# Side-chain replacements in a minibinder for a DUF1934 protein

The target is a DUF1934 domain-containing protein from Bacillota.

Target sequence: MKTKIQLIDKISNQVIYEGKALIESDLSKEKLVFQDEERTYVWKVFEKGLIIETISEANVHLTLRQDHSTQGHIRTDFGQIDLQCRTTLYKIDKNYVEVVYELLQGKDSQNFHFILYKMNEEELHEIH

Starting binder sequence: MREAHRRLAKRYAQAFGGSPVVFKLMIRIVEERAKETSGEEGEQLRELLAEMLEVYEELKRRQQ

Backbone model:
């Protein structure tokens, strides 16, 4: 099934993807697949956690669970960096996924805040 | 060549929405591999690293 989504980076307050996504659902998760010219993005949305993957020359895999320390990695042709993930907010609703997390490696860290909206709209729906 | 390495460096830089911190981690991957690699492969890695460092400096300037 395809639907329109909007992915917002709340730290920069920018829409970083808007377009169609393939949505596949089963009893335990909802999987969203979307891509631009350079990367394929896969979001696996579970009741209690989120798996984010990107597929390109740099493959990223993150497991995100609220109030848990989890793992992620970045893999390239030249090596892999293992990451620690700390998720402070994971909130889902019918048409809404919000996640706030920190990626850590050694002394380096960065915070992320994303909201993904499923617009569940007809092709004629317009943004004001 | 150099253009190919710069193109790859830019793709790495965009992997996480242009985040300088994530890109810095990718620079570390290449840097560690280059330390372990000699010969032509090592020279290619050092060239890629040089291009990544140039792209990193561009990202930092844009965040002023």
């Amino acid at each position: 099934m395809k639907t329109k989504i909007q992915l917002i980076d709340k730290i920069s307050n920018q829409v970083i993807y808007e377009g169609k996504a393939l949505i596949e659902s089963d009893l335990s998760k909802e999987k969203l697949v979307f891509q631009d010219e350079e990367r394929t993005y896969v979001w696996k949305v579970f009741e209690k956690g989120l798996i984010i993957e990107t597929i390109s020359e740099a493959n990223v895999h993150l497991t995100l669970r609220q109030d848990h320390s989890t793992q992620g990695h970045i893999r390239t042709d030249f090596g892999q960096i293992d990451l620690q993930c700390r998720t402070t907010l994971y909130k889902i609703d019918k048409n809404y996924v919000e996640v706030v997390y920190e990626l850590l490696q050694g002394k380096d860290s960065q915070n992320f805040h994303f909201i993904l909206y499923k617009m569940n709209e007809e092709e004629l729906h317009e943004i004001h | 060549m150099r253009e190919a390495h710069r193109r790859l460096a830019k793709r790495y830089a965009q992997a996480f929405g242009g985040s300088p911190v994530v890109f810095k981690l990718m620079i570390r991957i290449v840097e560690e591999r280059a330390k372990e690699t000699s010969g032509e492969e090592g020279e290619q890695l050092r060239e890629l690293l040089a291009e990544m460092l140039e792209v990193y400096e561009e990202l930092k300037r844009r965040q002023q």

Every structure and every statement about binding here comes from computation, not from experiment.

## Design 1: M26W and I29W

Introducing M26W and I29W into the starting binder is predicted to weaken binding. In helix 2, M26 originally touches target A58 and I74, while I29 lies along target F78, G79, Q80 and I81. The variant cannot be placed reliably. The tryptophans may be too bulky, though neither is tested alone. The start remains the incumbent, the best design so far.

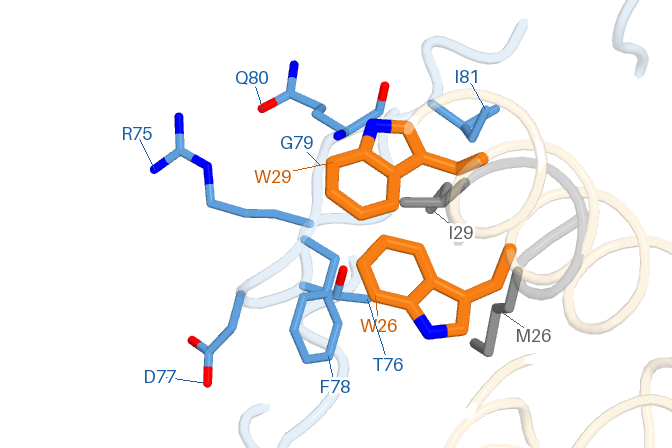
M26W and I29W, overlaid on the earlier pose near target residues R75 to I81, with old side chains gray, new ones orange and target residues blue. The close-ups each come from a single predicted structure, whose polar contacts are dashed; the description keeps to bonds found in a majority of the models.

## Design 2: I29Q

With I29Q, predicted binding is essentially unchanged. Glutamine keeps contact with target F78, G79 and I81, loses Q80, and forms hydrogen bonds to T76 and the G79 backbone. These bonds may just repay the cost of burying a polar amide. The incumbent keeps I29.

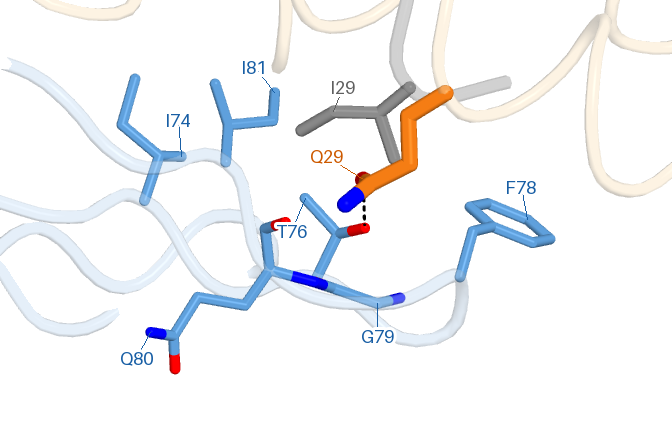
I29Q among target T76, F78, G79 and I81.

## Design 3: Q14Y

Q14Y, in helix 1, leaves predicted affinity about level. Both residues make a backbone hydrogen bond to target R39. Since that bond needs no particular side chain, the aromatic ring seems to have little to add, and Q14 stays.

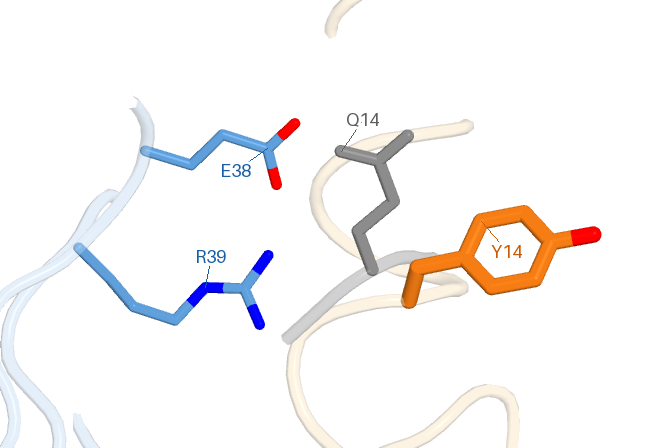
Q14Y beside target E38 and R39.

## Design 4: F16W

The loop replacement F16W makes no appreciable difference to predicted binding. F16 nestles against target strand residues V60, L62, L103 and F112. Tryptophan loses L103 but reaches I52 and T54 and forms a hydrogen bond to Y101. This largely hydrophobic patch appears to accept either ring, and the incumbent stands.

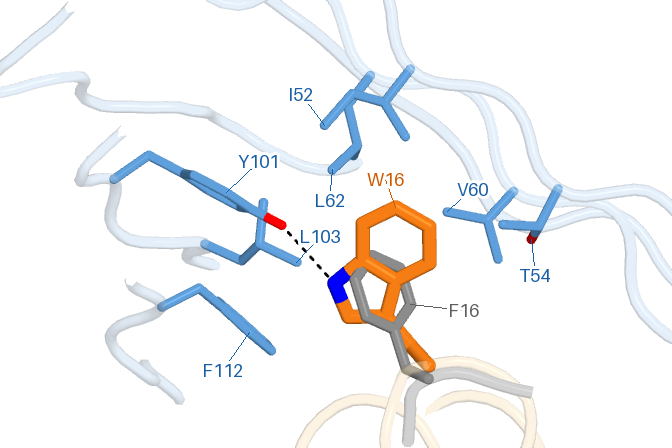
F16W with target I52, T54, V60, L62, Y101, L103 and F112.

## Design 5: R11S and Y12K

Predicted affinity falls with R11S and Y12K. In the incumbent's helix 1, R11 forms a salt bridge with target E57, and Y12 rests against target E57, A58 and T76. No dependable bound structure emerges for the variant. Losing arginine's reach, tyrosine's broad ring or both could be responsible, and the pair is dropped.

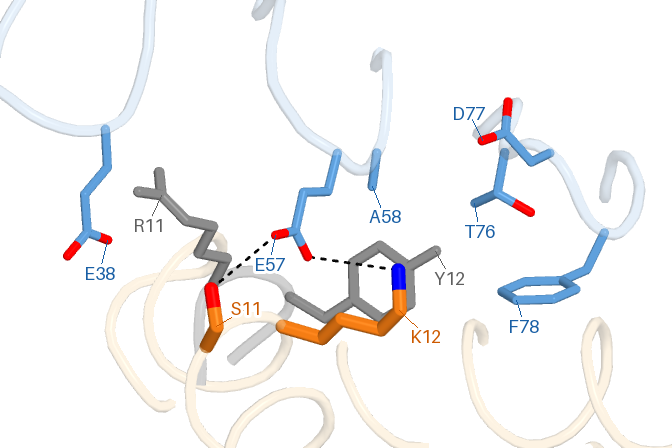
R11S and Y12K near target E38, E57, A58 and T76.

## Design 6: L8Y and I29V

Together, L8Y and I29V reduce predicted binding. Binder L8, in helix 1, touches target E57, and I29 covers the target stretch from F78 to I81. Tyrosine adds bulk at the first site while valine removes some at the second. The variant's placement is uncertain, so contacts cannot assign the loss. Neither replacement is kept.

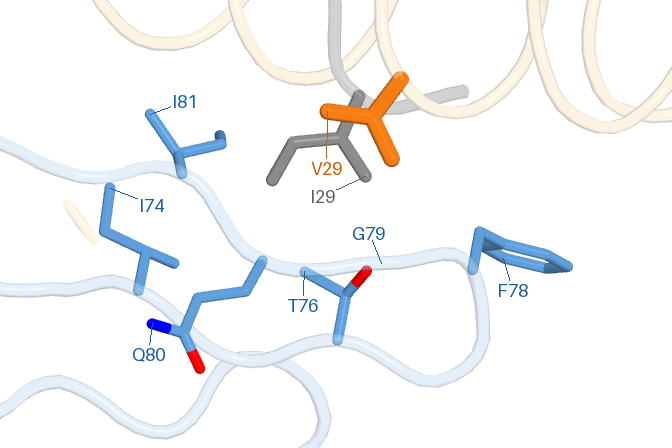
I29V facing target I74, F78, G79, Q80 and I81.

## Design 7: M26G and R33E

Predicted binding is weaker with M26G and R33E, and the incumbent holds. Glycine removes the side chain that meets target A58 and I74 and may loosen helix 2. Glutamate shortens the side chain lying against target F78 and reverses its charge. Either could matter, but the modelled complex is too uncertain to say.

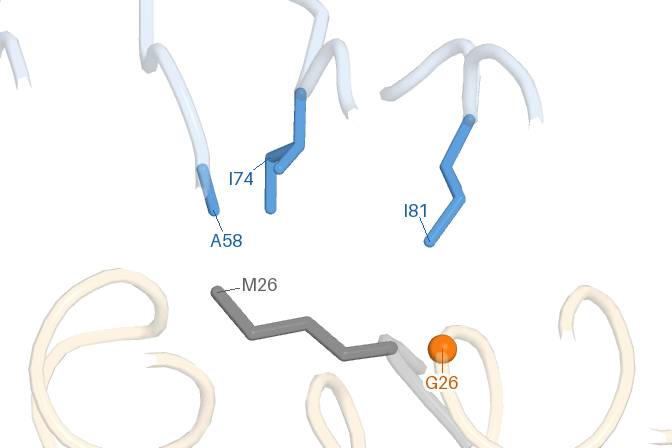
M26G opposite target A58, I74 and I81.

## Design 8: V21L and L45T

Predicted affinity rises sharply with V21L and L45T, and this design becomes the incumbent. In helix 2, V21 reaches only target Q110. The longer leucine contacts target L103, D108, S109 and Q110 and adds a backbone hydrogen bond to Q110. In helix 3, threonine touches target F78 just as leucine does.

Elsewhere, binder F16 trades target L103 for T54, binder V22 gains target I74, and binder R11 bonds to the backbone of target E38. The contacts suggest that L21 drives the gain by fitting the target strands more closely, but its effect is not separated from that of T45.

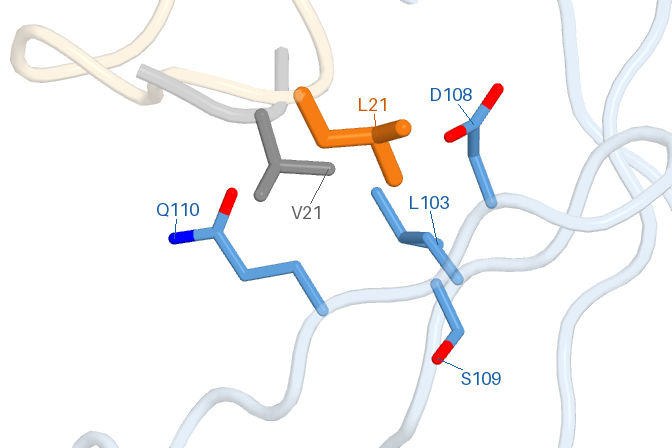
V21L with target L103, D108, S109 and Q110.

## Design 9: Q14R and I29F

Q14R with I29F is predicted to weaken binding greatly. In the new incumbent, Q14 retains its backbone bond to target R39, and I29 meets target I74 as well as F78 through I81. The variant has no trustworthy placement and is set aside. Because position 14 tolerates tyrosine, crowding by the ring at 29 seems the likelier cause, though arginine may contribute.

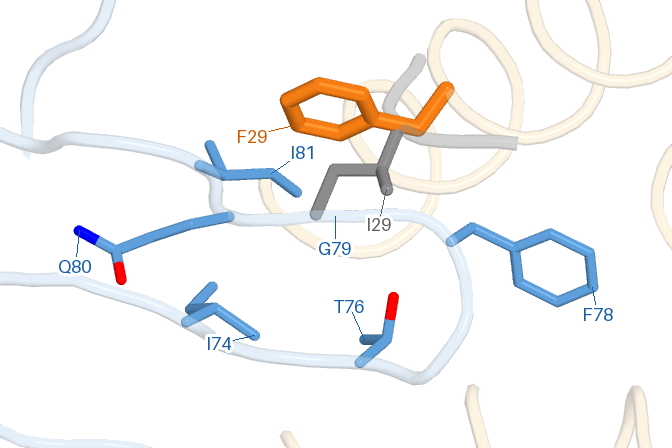
I29F beside target I74, T76 and F78 through I81.

## Design 10: I29V

On its own, I29V makes predicted binding much weaker. Valine still touches target F78, G79 and I81 but no longer reaches I74 or Q80. Binder R33 also loses its hydrogen bond to the target F78 backbone, although binder Y12 gains contact with F78. Since the longer glutamine is tolerated in the starting binder, reach may matter more here than hydrophobicity alone. I29 stays.

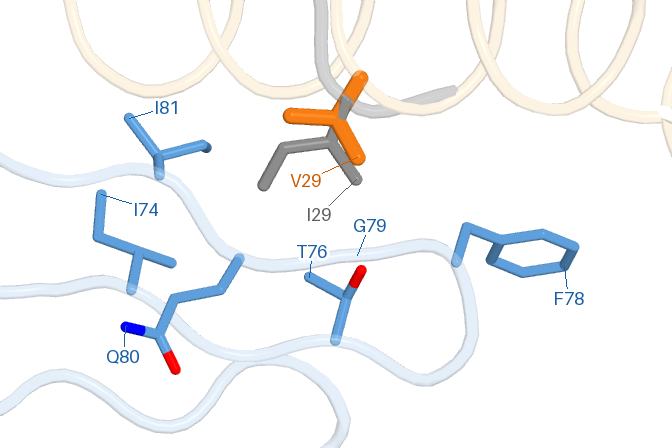
I29V with target I74, F78, G79, Q80 and I81.

## Design 11: R28T and V30Y

Predicted affinity falls steeply with R28T and V30Y, both in helix 2. The incumbent's R28 makes a hydrogen bond to target Q105 and a salt bridge with D108, while its V30 sits against target F78. Threonine is short and cannot form that salt bridge, and tyrosine may crowd F78. Without a reliable model of the variant, both explanations remain inferences. The pair is discarded.

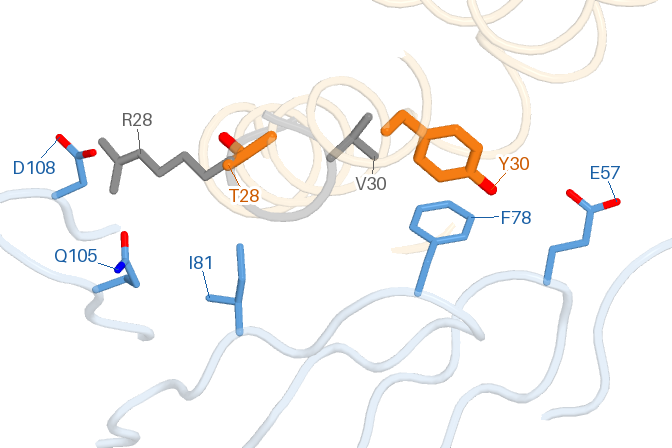
R28T and V30Y near target F78, I81, Q105 and D108.

## Design 12: R33P

R33P greatly reduces predicted binding and is not retained. Arginine leans on target F78 and forms hydrogen bonds to the backbone of D77 and F78. Proline keeps the F78 contact but cannot donate those bonds. Lacking a backbone NH, it may also distort helix 2.

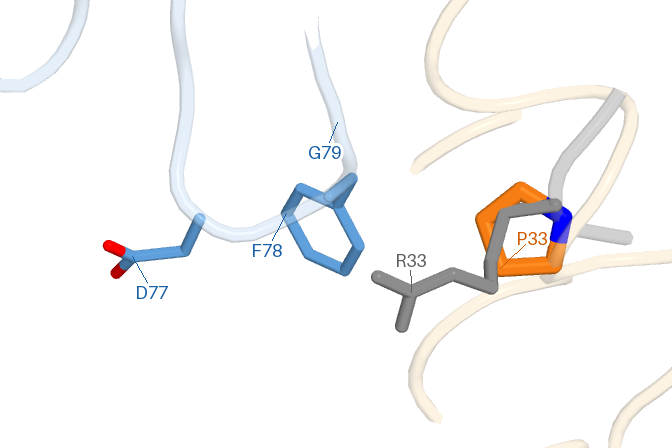
R33P next to target D77, F78 and G79.

## Design 13: P20L

P20L is predicted to strengthen binding and joins the incumbent. Proline and leucine both only graze target Q110, so the contacts do not explain the gain. One possibility is that removing proline's constraint lets the start of helix 2 settle more favorably.

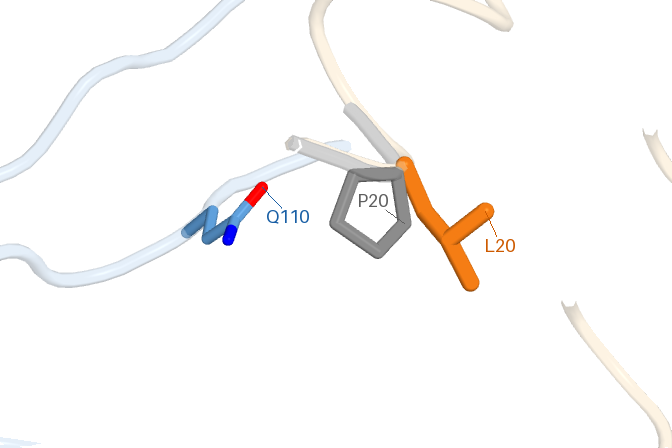
P20L near target Q110.

## Design 14: R11H

With R11H, predicted binding is reduced. Arginine contacts target E38 and E57, with a hydrogen bond to the E38 backbone and a salt bridge to E57. Histidine still touches E57 and bonds to target S56, but loses the rest. Being shorter and mostly neutral, it probably suits this acidic patch less well. The incumbent keeps R11.

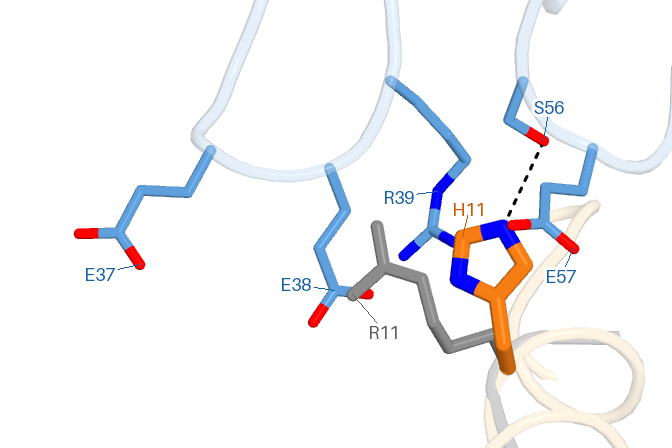
R11H among target E37, E38, S56 and E57.

## Design 15: R11K

Predicted affinity holds roughly steady with R11K. Lysine touches target E57 but, like histidine, lacks the salt bridge and the interactions with target E38. Those particular contacts therefore seem dispensable, and a long, positively charged side chain near the glutamates may be enough. With no clear gain, R11 remains.

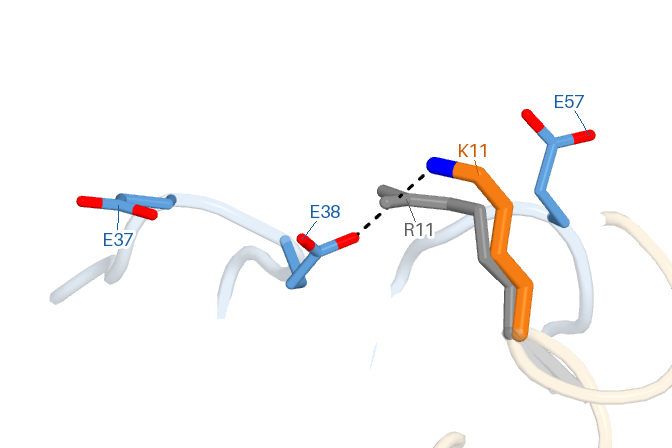
R11K beside target E37, E38 and E57.

## Design 16: M26I

Predicted binding is improved by M26I, which is carried forward. Isoleucine meets the same target residues as methionine, A58 and I74, so no new partner accounts for the result. The branched, less flexible side chain may fit more snugly or give up less freedom on binding.

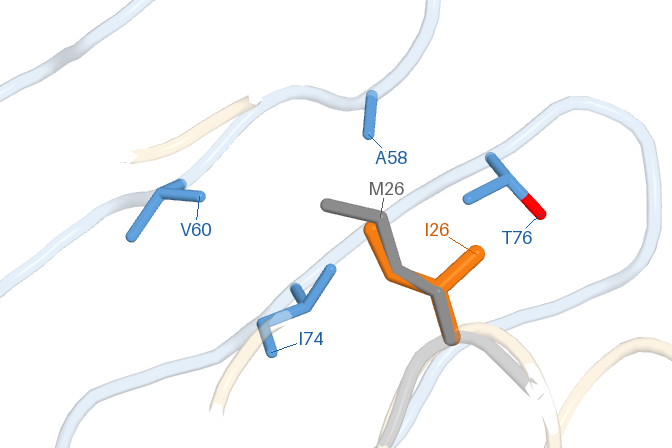
M26I facing target A58, V60, I74 and T76.

## Design 17: I29V and R33V

Combining I29V and R33V is predicted to weaken binding, and the incumbent stands. V29 again falls short of target I74 and Q80, while V33 touches target F78 without bonding to its backbone. Binder I26 shifts from target A58 to T76, and binder K24 and R28 lose close contact with target D108 and I81, respectively. Binder Y12 gains target F78. The loss is consistent with I29V alone, leaving the share of R33V unknown.

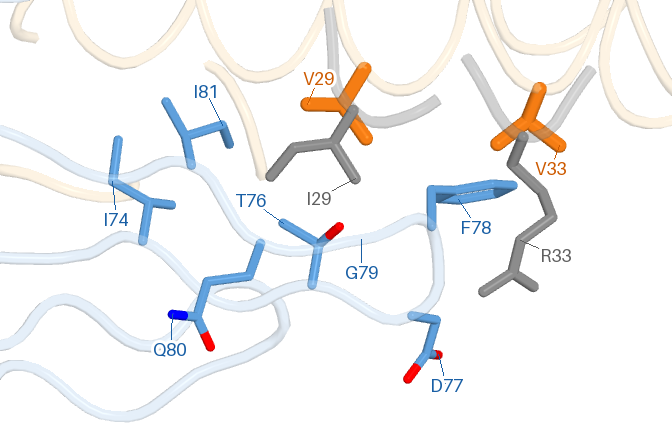
I29V and R33V alongside target I74 and T76 through I81.

## The final design

The best design overall is design 16, which carries P20L, V21L, M26I and L45T. Its predicted binding is much stronger than that of the start, and its interface is modelled with confidence.

Final binder sequence: MREAHRRLAKRYAQAFGGSLLVFKLIIRIVEERAKETSGEEGEQTRELLAEMLEVYEELKRRQQ

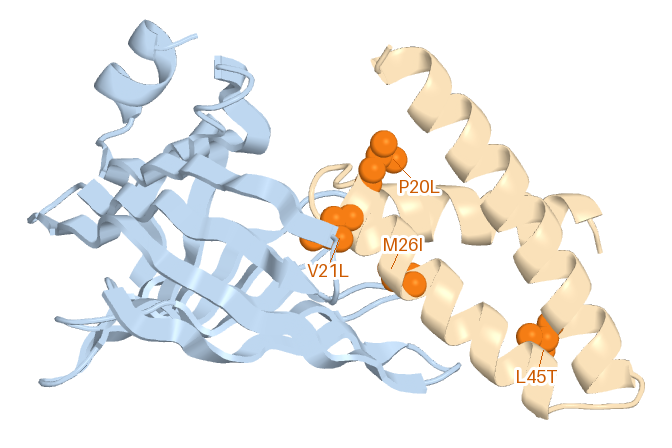
The final complex, with the target pale blue, the binder pale orange and the side chains that differ from the start as orange spheres.

## What this target wants from a binder

The predictions favor an aliphatic face on binder helix 2: leucine at 21 against target L103 and D108 through Q110, isoleucine at 26 against A58 and I74, and isoleucine at 29 spanning I74 and F78 through I81. Binder V22 and L25 complete this face but are never varied. Leucine is preferred to proline at 20, while L21 and T45 are supported only as a pair.

Around this face, the favored designs place phenylalanine or tryptophan at binder position 16 over target V60, L62 and F112, and arginine or lysine at 11 near target E57. They also keep binder Y12 by target A58, binder R28 by target Q105 and D108, and binder R33 at the target F78 backbone, although Y12 and R28 are never replaced alone.

The predictions argue against valine at 29, proline at 33 and histidine at 11. On the less certain evidence of paired replacements, they also discourage glycine at 26 and large aromatic side chains at 26, 29 and 30.